Scientist: The starting design is a 74-residue minibinder against NrdI from Corynebacterium glutamicum.

Target: MLIVYFSSATDNTHRFVQKLDLPNVRIPLTRVEEPLKINEPYVLITPTYGGGVSMTGENSRPVPPQVIRFLNDEHNRSFIRAVVAGGNSNFGSDFGLAGEIISKKCKVPYVYRFELMGNEEDVSILRGGLTQNAQALGLEPQEPVTSR

Starting binder: MSRRERKRAQIRAVAERILRSGKYSVWSEARRELARRLKALGFDSEEDIKPFLPEMLKLFIERTEEELKREAEQ

Predicted starting complex, target first:
Amino acid sequence: MLIVYFSSATDNTHRFVQKLDLPNVRIPLTRVEEPLKINEPYVLITPTYGGGVSMTGENSRPVPPQVIRFLNDEHNRSFIRAVVAGGNSNFGSDFGLAGEIISKKCKVPYVYRFELMGNEEDVSILRGGLTQNAQALGLEPQEPVTSR
Amino acid sequence: MSRRERKRAQIRAVAERILRSGKYSVWSEARRELARRLKALGFDSEEDIKPFLPEMLKLFIERTEEELKREAEQ
């Protein structure tokens, strides 16, 4: 099982993903000469940026451009199996909007959303849910702990 | 039909009604609604619900794909 994620320089999403304790790869913050290629099924975890009209007058761009570029690669897009989104509670009902957009465009389930960097309950629910439902999501099982 | 089989059938029926409603675009929220409705029906434990969650997730995925196909054909 693989987590592919994007996180801004604030590292909110990065900290959440590290707490999941699952194999993961970070989408580069800056454009690189050799774009990231993923060759196995994965869950995408992304923050939501400006998930509505901002009080500062900035246009809403809920999906980070680095995520858009990553998913515009047809090879990478063919391996996505689910999306998880972070949101900003300051934007109310637009929290996690990136997950809805990606779910529609990539035709994958939107399986979980969390606020900012999440909490321990979010980590527990998502780690357990992904592990228990890996087969139904089309993910390779990961066995950090086996039941005996 | 055993008590266990009746519980399984009730859980599946509630899950299908939730998914048919189209109100829940996020899986974890559909799952939470299942738990809430089943508690109101007298189910005492997440352990009774847990074995059915993979099946409900498959149904959630299937309905999401069907909705996206219908929208694309319009």

How does it sit?

Colleague: The binder's second helix and the loop before it lie along target Y110 to R113. Its third helix rests on target K104, P109, N133 and L137. All structures and outcomes here are computed predictions, with nothing measured.

Scientist: How does binder substitution S28I stack up against the start?

Colleague: Roughly level in predicted binding, so it is dropped. Early in helix 2, serine makes a backbone hydrogen bond to target V111 and touches Y112. Isoleucine keeps both and reaches target I125, to no clear benefit.

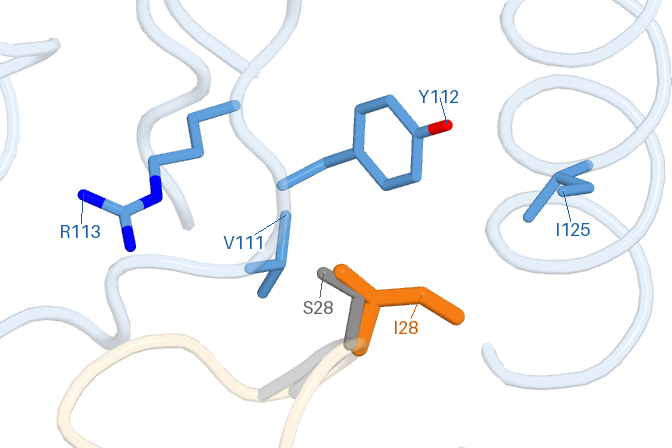
S28I beside target V111, Y112 and I125, with the old side chain gray, the new one orange and target residues blue. These views use one predicted model apiece and draw its polar contacts as dashes; the discussion ignores those that don't recur across predictions.

Scientist: Are V26M, S28F and K50T together likely to reinforce the interaction?

Colleague: No, they are predicted to undermine it. Binder M26, in the loop, adds target V111; F28 adds target V111, L126 and G129; and T50, in helix 3, loses a glancing contact with target Q132. The binder shifts, and its E29 loses a salt bridge to target R113. Extra bulk may be responsible, but no single substitution can be blamed. The start stays.

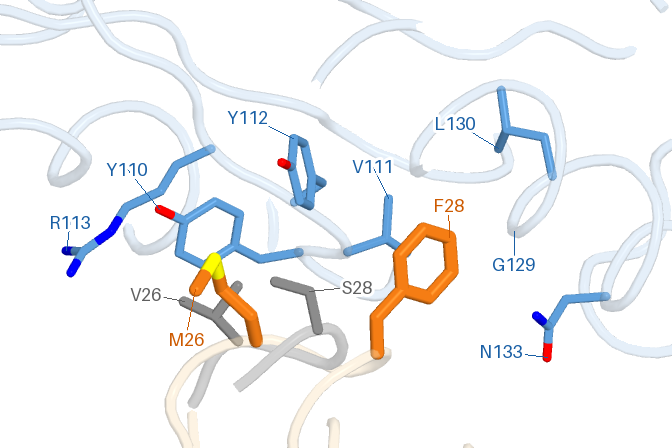
S28F and V26M near target Y110 to R113 and G129.

Scientist: Is S28Y good or bad news for binding?

Colleague: Good news: predicted binding rises, making this the best design so far. Tyrosine keeps serine's contacts and adds target I125. Isoleucine reaches it too, so that contact alone cannot explain the gain. The aromatic ring may fit better against target Y112 and I125.

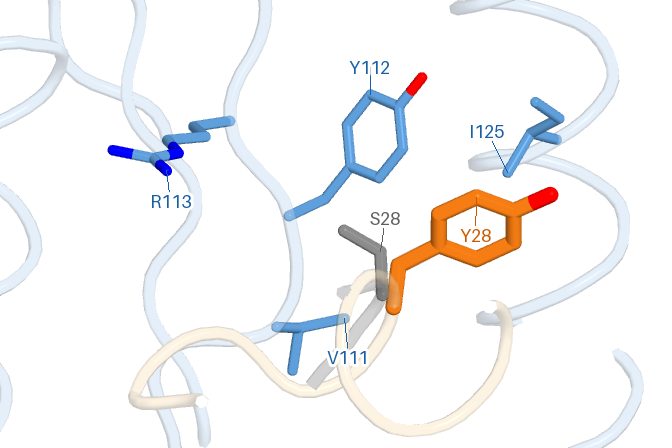
S28Y with target V111, Y112, R113 and I125.

Scientist: With Y28 in place, does K58G tighten or loosen the modelled complex?

Colleague: It probably loosens it, so lysine stays. Neither residue makes lasting contact with the target. Glycine's flexibility may destabilize helix 3, though that is an inference.

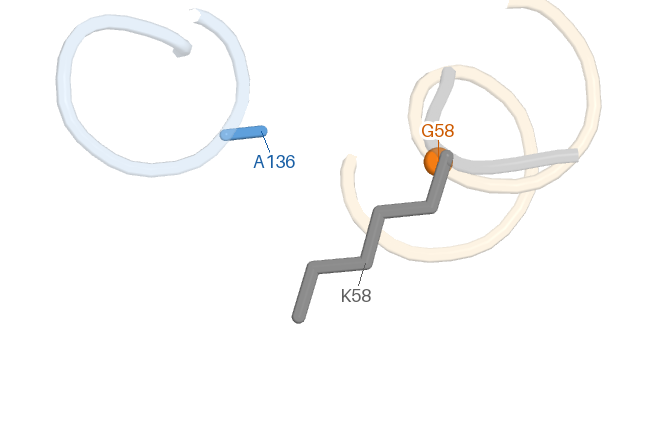
K58G with target A136.

Scientist: Do I18L, Y28S and E66F make a stronger binder than the best design so far?

Colleague: No, a weaker one in the prediction, and none is kept. Binder positions 18, in helix 1, and 66, in helix 3, have no stable target contact before or after. Serine gives up target I125, a plausible cause, although this round does not isolate it.

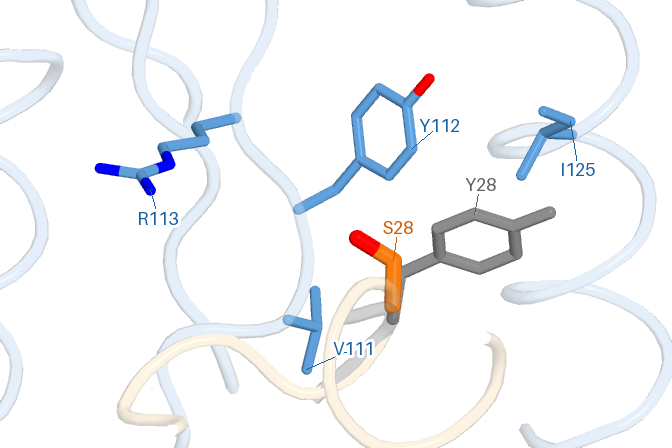
Y28S with target V111, Y112, R113 and I125.

Scientist: How does the combination of A9R, Y28A and E46A compare?

Colleague: It falls behind on predicted binding and is set aside. Binder positions 9, in helix 1, and 46, in a loop, stay off the interface. Alanine retains the backbone bond to target V111 but loses I125, again suggesting that tyrosine's ring is useful in this pose.

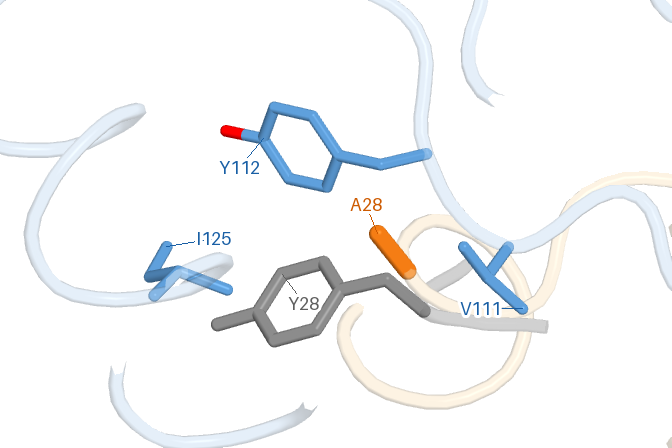
Y28A with target V111, Y112 and I125.

Scientist: Is V26T likely to reinforce the interaction?

Colleague: No, it is expected to undermine it, so valine stays. This loop residue nestles against target Y110, Y112 and R113. Threonine keeps those and adds V111, but replaces a methyl group with a hydroxyl. Burying that polar group against the target's rings may be costly.

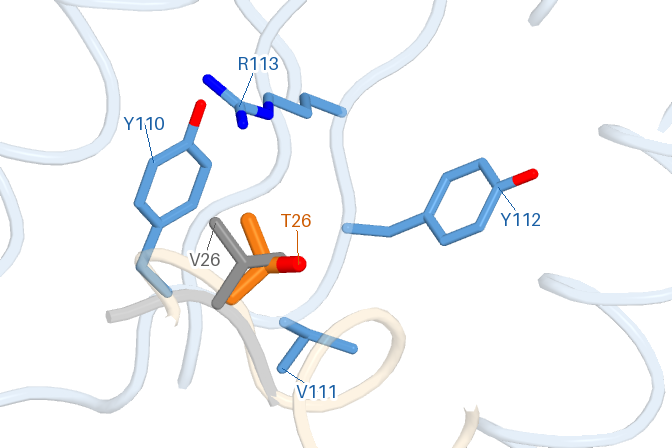
V26T against target Y110 to R113.

Scientist: What's the news for binding with L68F?

Colleague: Neutral, by the prediction, so it is not carried forward. Near the end of helix 3, leucine leans on target K104 and K107, whose side chains have long hydrocarbon stems. Phenylalanine also touches target S103, with no evident gain.

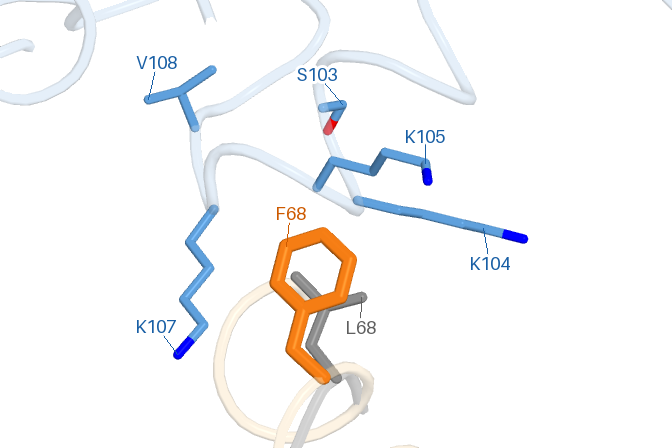
L68F near target S103, K104 and K107.

Scientist: Does W27M tighten or loosen the modelled complex?

Colleague: It loosens it, and tryptophan stays. At this helix 2 position, both residues make a backbone hydrogen bond to target Y110 and touch V111. Elsewhere, contacts rearrange: binder L57 loses target N133 and binder L68 loses target K107, while others form. A flexible methionine may support the interface less well than a broad, rigid ring.

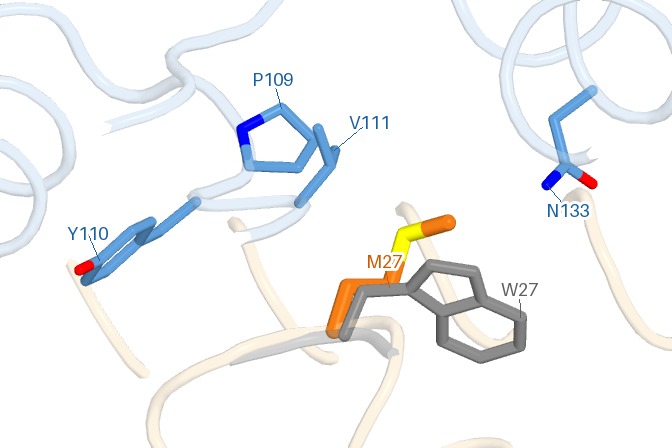
W27M with target P109, Y110, V111 and N133.

Scientist: Is the W27L variant a stronger binder than the best design so far?

Colleague: No, it is predicted to be slightly weaker and is dropped. Leucine also preserves the contacts with target Y110 and V111, and binder L57 again loses target N133. A new salt bridge from binder E71 to target K104 may soften the loss. Both replacements suggest that tryptophan's size matters.

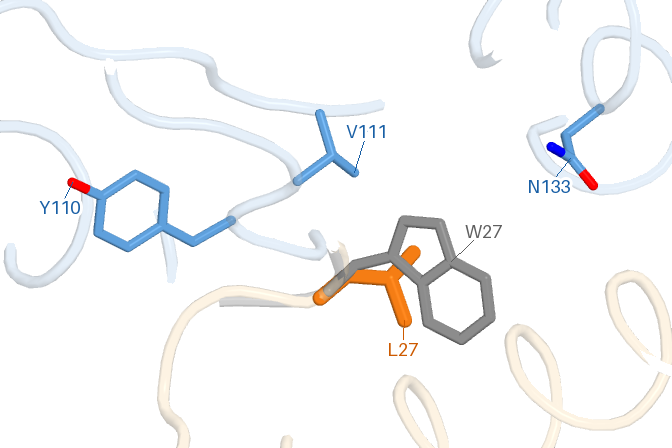
W27L with target Y110, V111 and N133.

Scientist: Where do Y28S, L57M and L68F together stand?

Colleague: Ahead on predicted binding, so all three enter the best design so far. The binder settles differently. Its S28 loses target I125 but hydrogen-bonds to the backbone of target R113, while its W27 now reaches I125. In helix 3, position 57 trades target N133, A136 and L137 for G129, and position 68 trades target K104 for V108.

Methionine may fit closely over the side-chain-free G129, letting tryptophan take over tyrosine's job. That would agree with L68F being neutral alone and Y28S appearing in a losing combination, but L57M is not isolated.

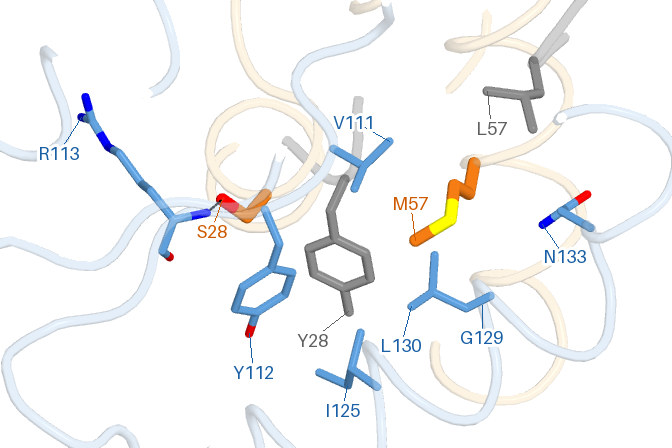
Y28S and L57M with target R113, I125, G129 and N133.

Scientist: Is E67R likely to reinforce this interaction?

Colleague: No, the prediction leaves it as is, and glutamate stays. Neither side chain at this helix 3 position engages the target steadily, which may be why reversing the charge matters little.

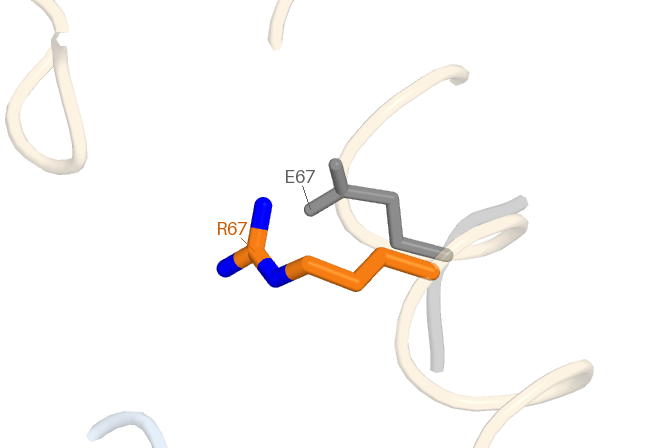
E67R, with no target residue close enough to draw.

Scientist: And E29D, good or bad news?

Colleague: Good: computed binding rises, and it joins the best design so far. In helix 2, glutamate both lies against target R113 and forms a salt bridge with it. Aspartate keeps only the bridge. Being one carbon shorter, it may hold the charge in place with less flexibility to lose.

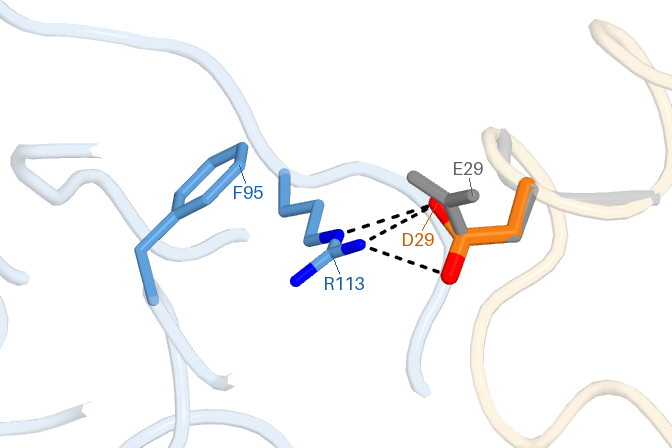
E29D with target F95 and R113.

Scientist: Does F68L tighten or loosen the modelled complex?

Colleague: Neither, so phenylalanine stays. Both residues rest on target K107 and V108, suggesting that the ring is dispensable here.

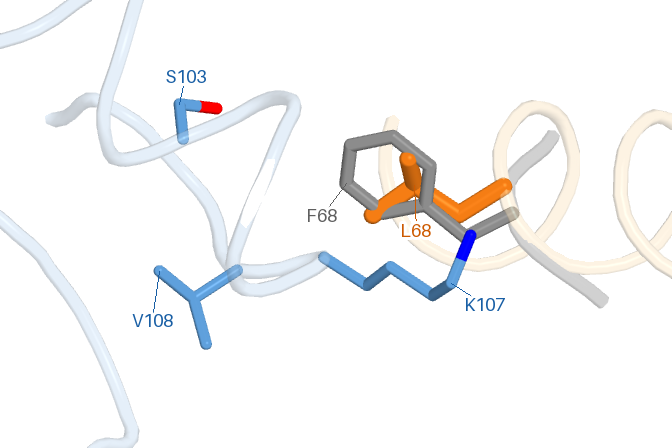
F68L with target S103, K107 and V108.

Scientist: Which design is best overall?

Colleague: The one with E29D, L57M and L68F relative to the start. Its predicted binding is far better, and its interface is modelled with confidence.

Its sequence: MSRRERKRAQIRAVAERILRSGKYSVWSDARRELARRLKALGFDSEEDIKPFLPEMMKLFIERTEEEFKREAEQ

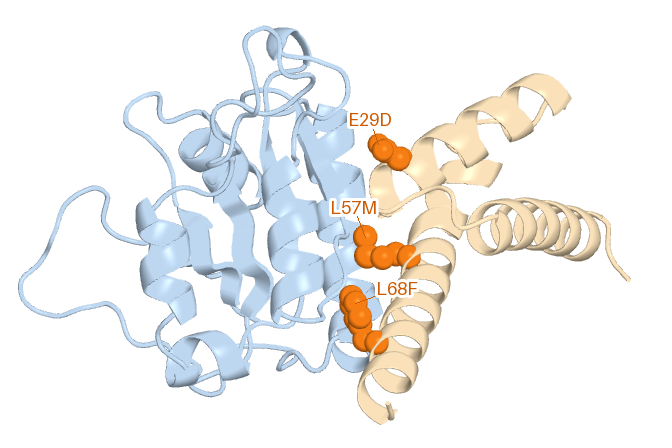
The final complex, with the target pale blue, the binder pale orange and side chains that differ from the start as orange spheres.

Scientist: So what does this target want from a binder?

Colleague: The predictions favor backbone hydrogen bonds from binder positions 27 and 28 to target Y110 and V111, supported by nonpolar valine at 26 and tryptophan at 27. At 29, they prefer a short acidic side chain facing target R113. Position 28 depends on context: tyrosine suits the starting pose, while serine serves when binder W27 covers target I125.

Along helix 3, the favored design places M57 over target G129, I61 against target P109 and L137, and either leucine or phenylalanine at 68 beside target K107 and V108. The predictions argue against polar threonine at 26, methionine or leucine at 27, probably glycine at 58, and possibly enlarging 26 and 28 together.